Client: The target is a transcriptional regulator from Alphaproteobacteria: MTLTCQFEPTVKARADRDPEFRRALVAEAVNSFVEGDIATMKTLLRDYINATDGFDAVAGTLGKSSKSLMRSLGPKGNPQLDTLAPLMAYAARRERIGGFTVVAAG

The starting design is an 81-residue minibinder: SPVTPRQLARIVARIDEKLEAFLAANPGASAADLQRFAEEQFPGLLEEFTRRYPEVDRESIARTLAEGLGEFVAEKSRALQ

Modelled complex:
Amino acid sequence: MTLTCQFEPTVKARADRDPEFRRALVAEAVNSFVEGDIATMKTLLRDYINATDGFDAVAGTLGKSSKSLMRSLGPKGNPQLDTLAPLMAYAARRERIGGFTVVAAG
Amino acid sequence: SPVTPRQLARIVARIDEKLEAFLAANPGASAADLQRFAEEQFPGLLEEFTRRYPEVDRESIARTLAEGLGEFVAEKSRALQ
Repeated sequence: MTLTCQFEPTVKARADRDPEFRRALVAEAVNSFVEGDIATMKTLLRDYINATDGFDAVAGTLGKSSKSLMRSLGPKGNPQLDTLAPLMAYAARRERIGGFTVVAAG
Repeated sequence: SPVTPRQLARIVARIDEKLEAFLAANPGASAADLQRFAEEQFPGLLEEFTRRYPEVDRESIARTLAEGLGEFVAEKSRALQ
């Protein structure tokens, strides 16, 4: 199968234009965490940061260096809760997420 | 049924994870190398997400993957020139 030449905007461009997609990145990061899929969670958070304010600005808001944040969310990183919690709070505030609702499995 | 925004987010994250890992492991890779790798990943990714989202029709997953892989390659090809 040949990949198409007609492309939708990149993840970054789509996130800038679509608040629903930005909220979906955050929500799916939470879902991945609950599933124990930390690699997916870290990738979703990197995608979110790159599609919004970028690592320099986000790290600055969190009181951390950009390199430290990048490393902690990188493939080998093991981010501490005192990194993850403020990052999630930042994203929830930016995206105006009021909370998360538990849905029972059917 | 079509792909939801959350399903799209996870599909895109998986694409990013695989293709970024390829680029990190192959710093000399050309745009053509990346395109070939992306095409090689398509069948496995399709099976992975068809299994993960049985409620979504296979064709919708295939289109989303093709578009996501192509978008990644297009974006990175500029940087690989």

Where do they meet?

Consultant: The binder's first helix lies across a mostly helical site, with hydrophobic target residues such as Phe21, Leu25 and Leu44 beside acidic Glu28, Glu35 and Asp37. Its third helix reaches target Phe7, Pro9 and Thr10. Every structure and binding outcome here is computed, not measured.

Client: What is your verdict on changing the binder's Ala9 to Gly and Glu67 to Asp: help, hindrance or neither?

Consultant: A large predicted hindrance, leaving no reliable bound arrangement. Ala9, in the first helix, rests against target Leu25, while Glu67, in the third, has no steady partner. Glycine removes a methyl group and tends to loosen helices, a plausible but unisolated cause.

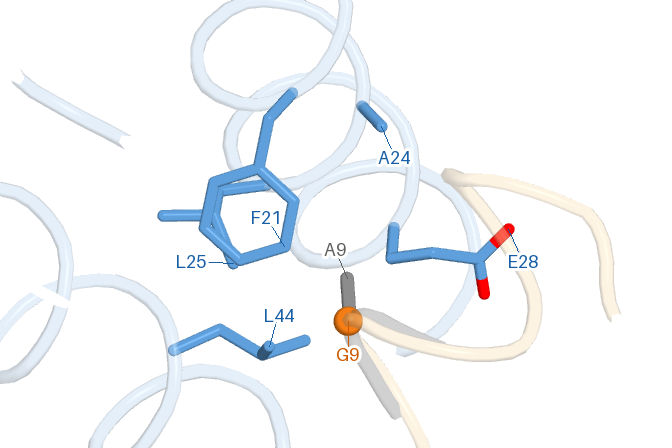
Ala9 to Gly near target Phe21 and Leu25, with the old side chain gray, the new orange and target residues blue. The close-ups each come from a single predicted structure, whose polar contacts are dashed; the text goes by what most predictions agree on, which may be fewer bonds.

Client: How do Ala9 to Val and Arg10 to Glu affect the favourability of binding?

Consultant: It is predicted to fall sharply, with no dependable placement. The binder's Arg10 forms salt bridges with target Glu28, Glu35 and Asp37 and hydrogen-bonds to Ser32. Glutamate would face like charges there, and valine adds bulk by target Leu25. Either could be responsible.

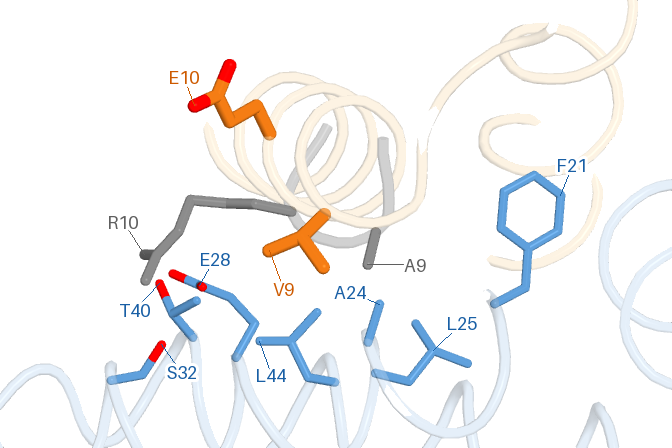
Ala9 to Val and Arg10 to Glu near target Leu25, Glu28 and Thr40.

Client: How does a candidate with Arg10 to Asn and Glu20 to Asp fare?

Consultant: Far worse in the predictions, so the starting design stays. Asn10 hydrogen-bonds to target Glu28, but arginine's salt bridges vanish and the binder shifts. Asp20 keeps the bridge to target Arg46, which makes the lost positive charge the likelier cause.

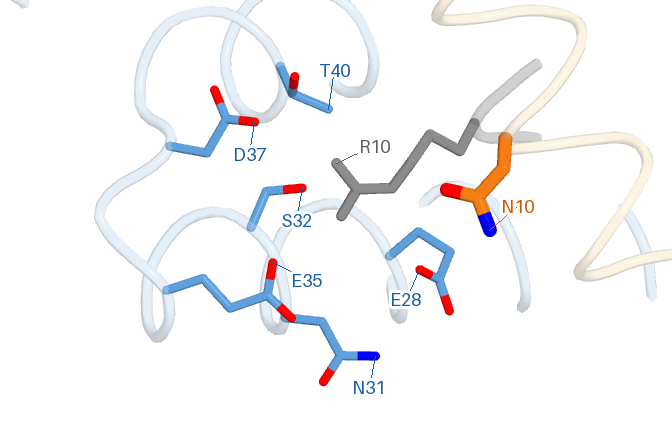
Arg10 to Asn near target Glu28, Ser32, Glu35 and Asp37.

Client: Do Val12 to Leu and Glu17 to Asn help or hinder?

Consultant: They are predicted to help, and both carry forward. In the first helix, Leu12 meets target Val11 as valine does, and Asn17, like glutamate, only grazes target Thr43. The binder's Glu71 gains a salt bridge to target Arg14, while its Glu20 loses one to Arg46. More hydrophobic surface or less negative charge on an acidic site might explain the gain.

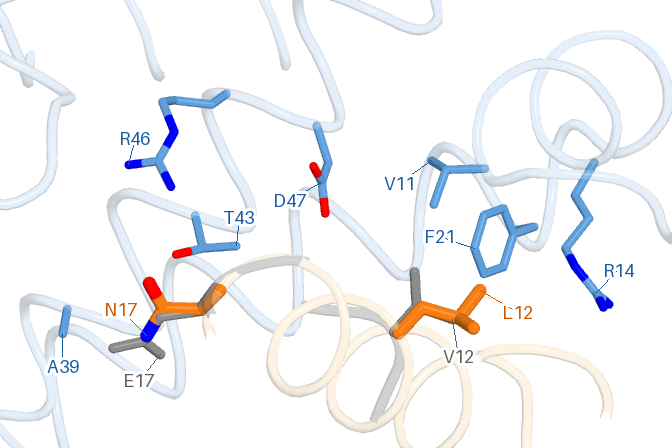
Val12 to Leu and Glu17 to Asn near target Val11, Phe21 and Thr43.

Client: What happens to binding with Asp16 to Gln and Glu67 to Asp?

Consultant: Its computed favourability is about the same, so neither is kept. Gln16 replaces a like-charge encounter with target Asp47 by a hydrogen bond, and touches Thr43. Asp67 brushes target Phe7. Other salt bridges form, but the binder's Glu71 loses target Arg14, so the effects may cancel.

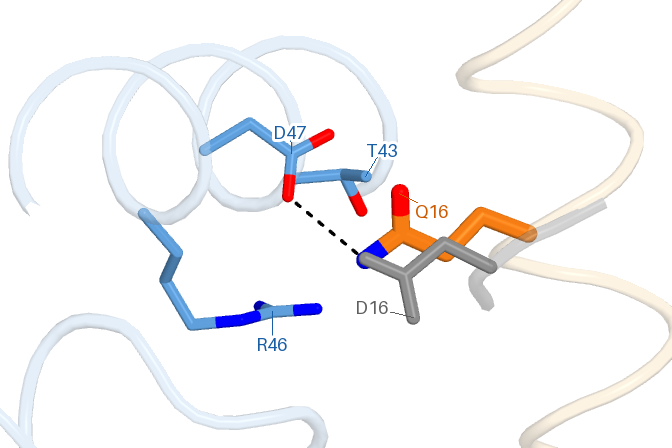
Asp16 to Gln near target Thr43, Arg46 and Asp47.

Client: How does Pro5 to His with Ala9 to Lys compare with the best design so far?

Consultant: It is predicted to fare far worse, with no trustworthy complex. The binder's Pro5 touches target Glu20, and its Ala9 nestles against target Phe21 and Leu25. A long, charged lysine probably suits that hydrophobic spot poorly, though histidine may contribute.

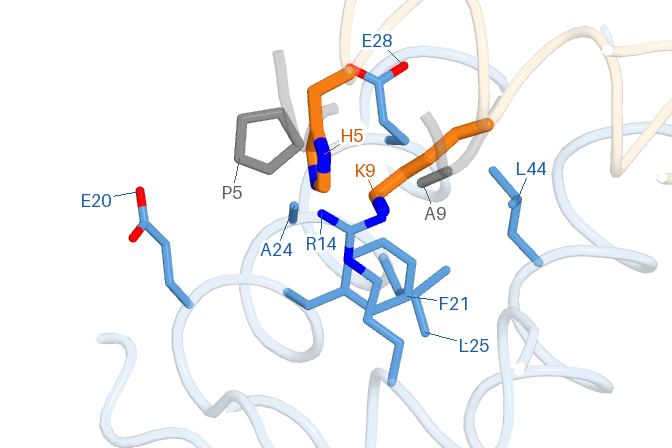
Pro5 to His and Ala9 to Lys near target Glu20, Phe21 and Leu25.

Client: What is your verdict on Glu71 to Arg?

Consultant: A large predicted hindrance. Glu71, in the third helix, lies along target Glu8, Pro9 and Thr10 and pairs with Arg14. Arginine hydrogen-bonds to the backbone of target Glu8 but gives up the rest. The target's Arg14 seems to favor an opposite charge here.

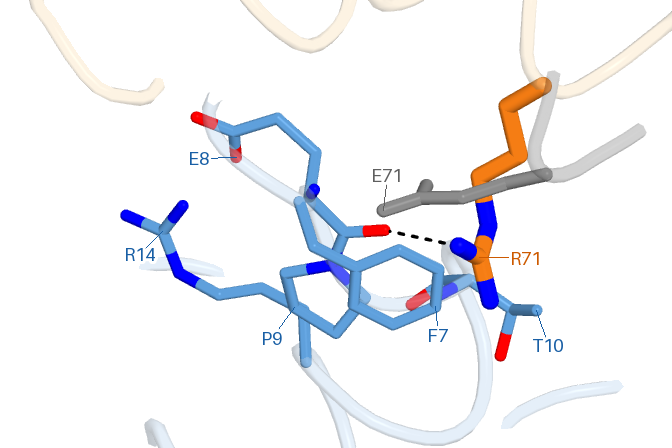
Glu71 to Arg near target Glu8, Thr10 and Arg14.

Client: How do Gln35 to Asp and Glu71 to Leu affect binding?

Consultant: Its predicted favourability goes down. In the second helix, Asp35 loses glutamine's faint touch on target Leu3. Leu71 still covers target Pro9 and Thr10 but cannot pair with Arg14, which is probably the greater loss.

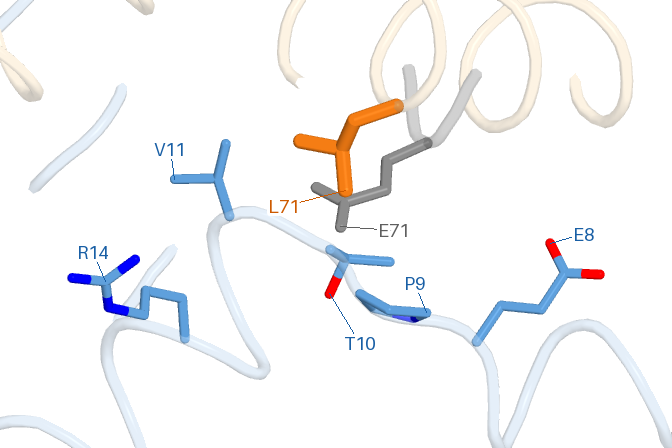
Glu71 to Leu near target Pro9, Thr10 and Arg14.

Client: How does a candidate with Asp16 to Gln and Arg78 to Leu fare?

Consultant: About equally in the predictions, and neither is kept. Gln16 again hydrogen-bonds to target Asp47 without a net gain. Late in the third helix, neither Arg78 nor Leu78 has a steady partner, and the binder's Glu75 loses contact with target Thr10.

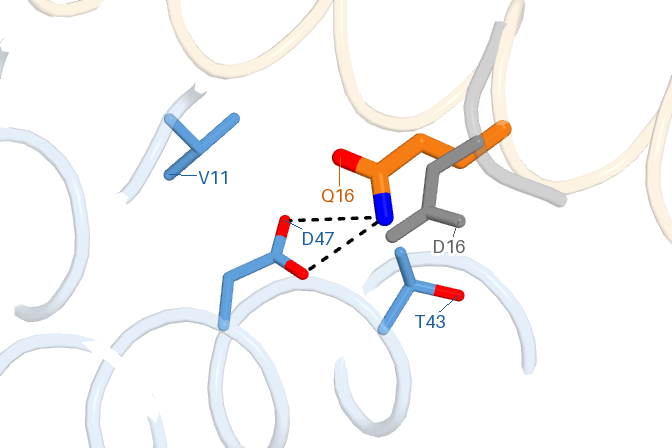
Asp16 to Gln near target Thr43 and Asp47.

Client: Is Arg78 to Ile a help, a hindrance or neither?

Consultant: A predicted help, and it joins the best design so far. Ile78 has no steady target contact in this candidate either, but the binder's Phe72 now touches target Thr10 and its Glu75 hydrogen-bonds to it. Isoleucine may seat the third helix better, although leucine alongside Gln16 shows no such benefit.

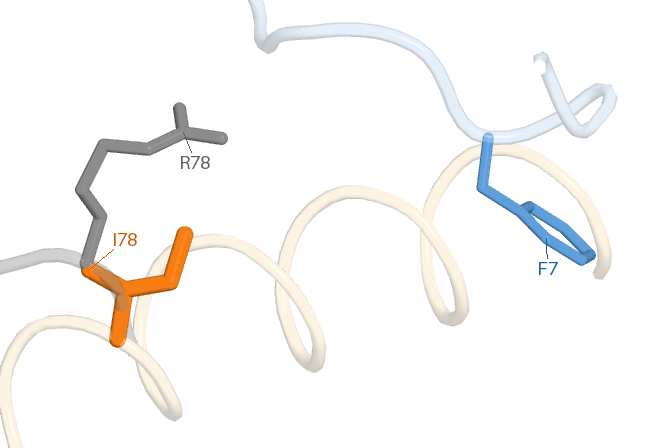
Arg78 to Ile near target Phe7.

Client: What do Ser30 to Thr and Phe42 to His do to binding?

Consultant: Its computed favourability goes up, and both carry forward. Position 30 is in a loop and position 42 in the second helix. Neither steadily touches the target before or after, so the contacts don't explain the gain.

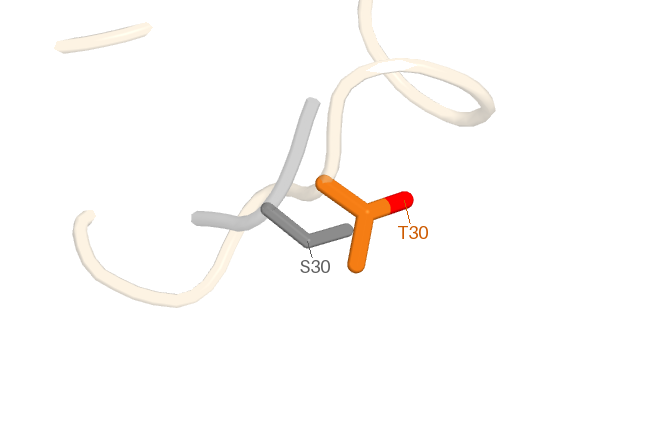
Ser30 to Thr, with no target residue close enough to be drawn.

Client: How does a candidate with Leu8 to Trp and Arg52 to Gln fare?

Consultant: Far worse, by prediction. In the first helix, the bulky Trp8 meets target Arg14 instead of Phe21, leucine's hydrophobic partner. In the second, Gln52 gives up arginine's salt bridge to target Glu35. The binder's Arg10 also loses its bridge to target Asp37. Both changes are plausible causes.

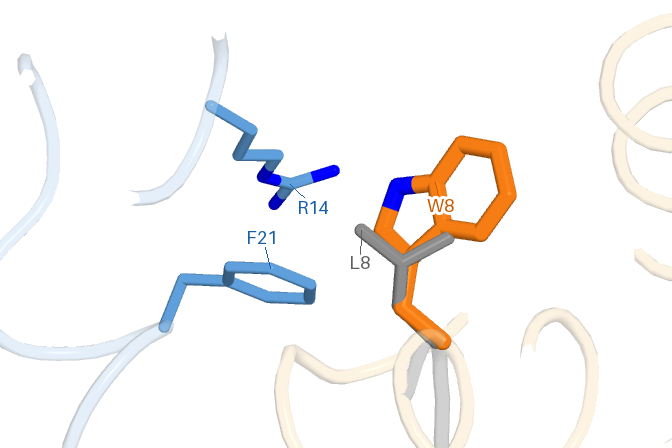
Leu8 to Trp near target Arg14 and Phe21.

Client: And your verdict on Arg52 to Gln with Glu75 to Ala?

Consultant: A large predicted hindrance. The bridge to target Glu35 goes again, and Ala75 cannot replace glutamate's contact with target Pro9 or its hydrogen bonds to Thr10's side chain and backbone. The binder shifts. Both candidates with Gln52 suffer, which suggests arginine matters there without isolating it.

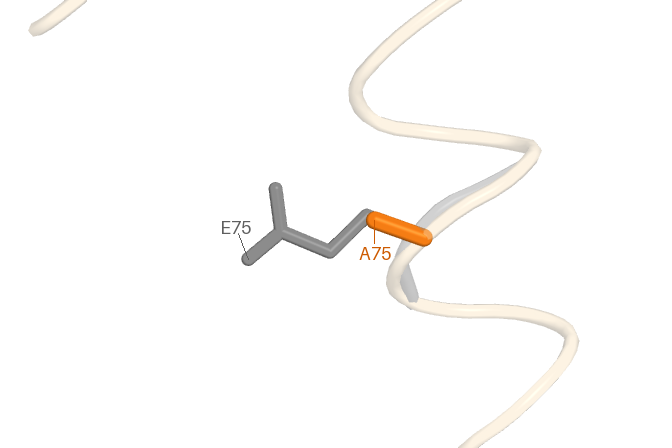
Glu75 to Ala, with the old binder laid onto the new pose and no target residue close enough to be drawn.

Client: How does Phe72 to Met affect binding?

Consultant: Its predicted favourability goes down. Both side chains touch target Thr10 from the third helix, but the binder's Leu12 loses its contact with target Phe21. The rigid ring may support the interface better than flexible methionine.

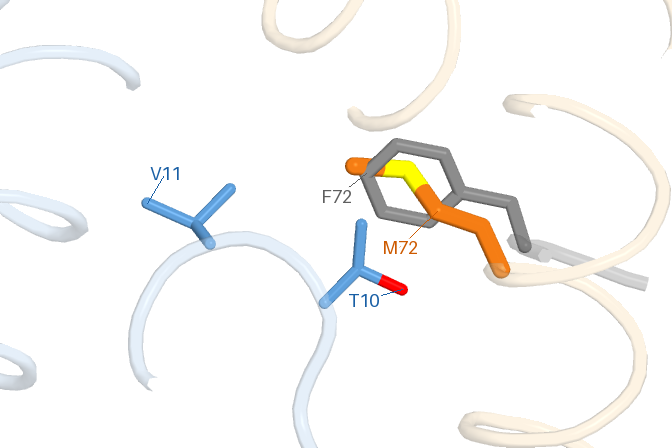
Phe72 to Met near target Thr10 and Val11.

Client: How does Arg6 to Ser with Leu12 to Arg compare with the best design so far?

Consultant: It is predicted to fare far worse. The binder's Arg6 lies over target Ala24 and Ala27 and forms a salt bridge with Glu28, whereas serine merely touches Glu28. Arg12 meets target Val11 instead of leucine's partners, Arg14 and Phe21, and the binder shifts. Removing one charge and putting another by a hydrophobic patch could both cost.

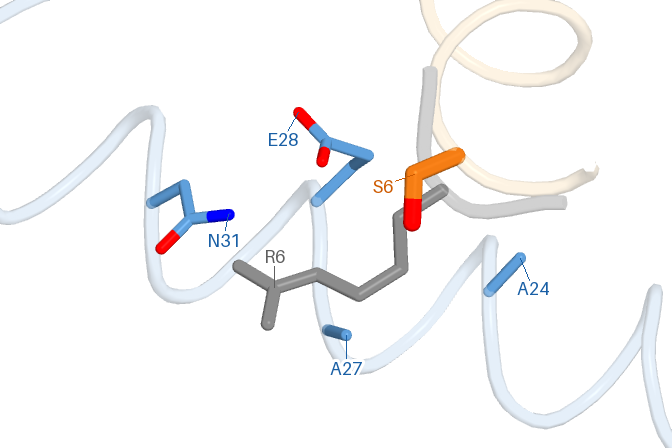
Arg6 to Ser near target Ala24, Ala27 and Glu28.

Client: Does Ala9 to Val on its own help or hinder?

Consultant: It is predicted to hinder greatly. Valine keeps target Phe21 and Leu25 and also reaches Ala24, Glu28 and Leu44, but those extra contacts probably reflect crowding. Together with the glycine and lysine candidates, this suggests a snug spot sized for alanine.

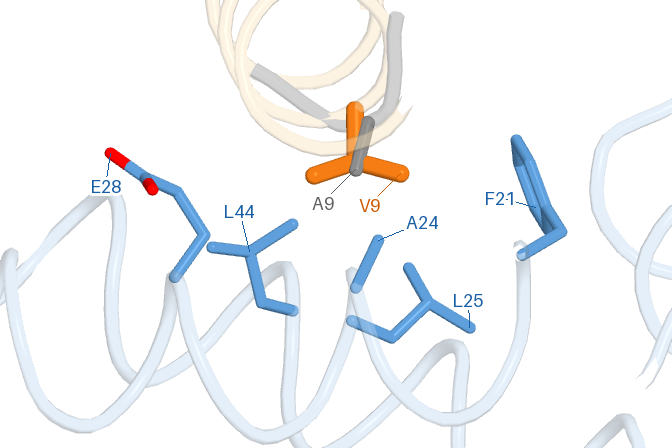
Ala9 to Val near target Phe21, Ala24, Leu25, Glu28 and Leu44.

Client: What happens to binding with Arg6 to Gln and Glu71 to Phe?

Consultant: Its computed favourability drops sharply. Gln6 still covers target Ala24 and Ala27, but offers Glu28 a hydrogen bond in place of a salt bridge. Phe71 keeps target Thr10 but loses the bridge to Arg14. Retained packing apparently cannot replace the charge pairs, though their shares are unknown.

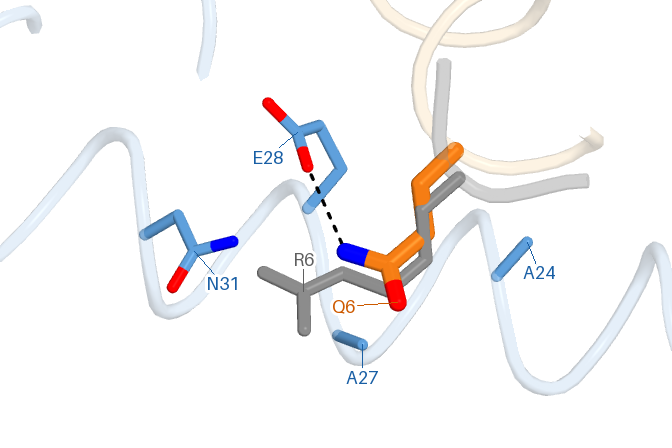
Arg6 to Gln near target Ala24, Ala27 and Glu28.

Client: Which design is best overall?

Consultant: The one carrying Val12 to Leu, Glu17 to Asn, Ser30 to Thr, Phe42 to His and Arg78 to Ile. It is predicted to bind far better than the start, with a confidently modelled interface in which Asn17 hydrogen-bonds to target Thr43 and Ile78 rests on target Phe7.

Its sequence is: SPVTPRQLARILARIDNKLEAFLAANPGATAADLQRFAEEQHPGLLEEFTRRYPEVDRESIARTLAEGLGEFVAEKSIALQ

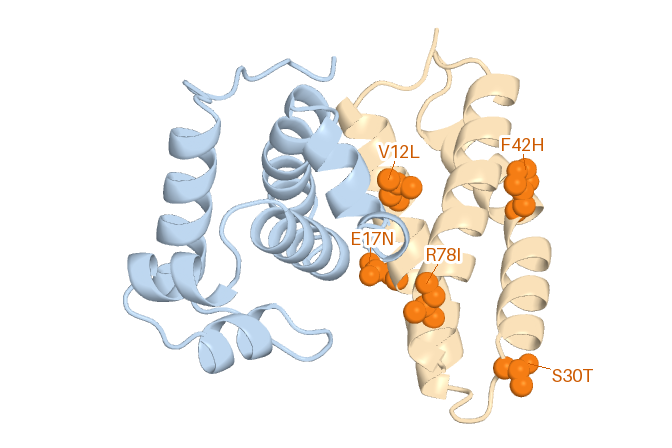
The whole final complex, with the target pale blue, the binder pale orange and side chains that differ from the start as orange spheres.

Client: So what does this target want from a binder?

Consultant: The predictions favor a first helix with alanine at position 9 against target Phe21 and Leu25, flanked by leucines at 8 and 12. They favor arginines at binder positions 6, 10 and 52 facing the target's acidic Glu28, Glu35 and Asp37, although those were only tested in paired changes. On the third helix, they favor Glu71 opposite target Arg14, Phe72 and Glu75 at target Thr10, and Ile78 by target Phe7.

They disfavor extra bulk at binder position 9, a positive charge at 71 and methionine at 72. Less certainly, they argue against glycine at 9, oversized or charged side chains at 8 and 12, and giving up those arginines or glutamates.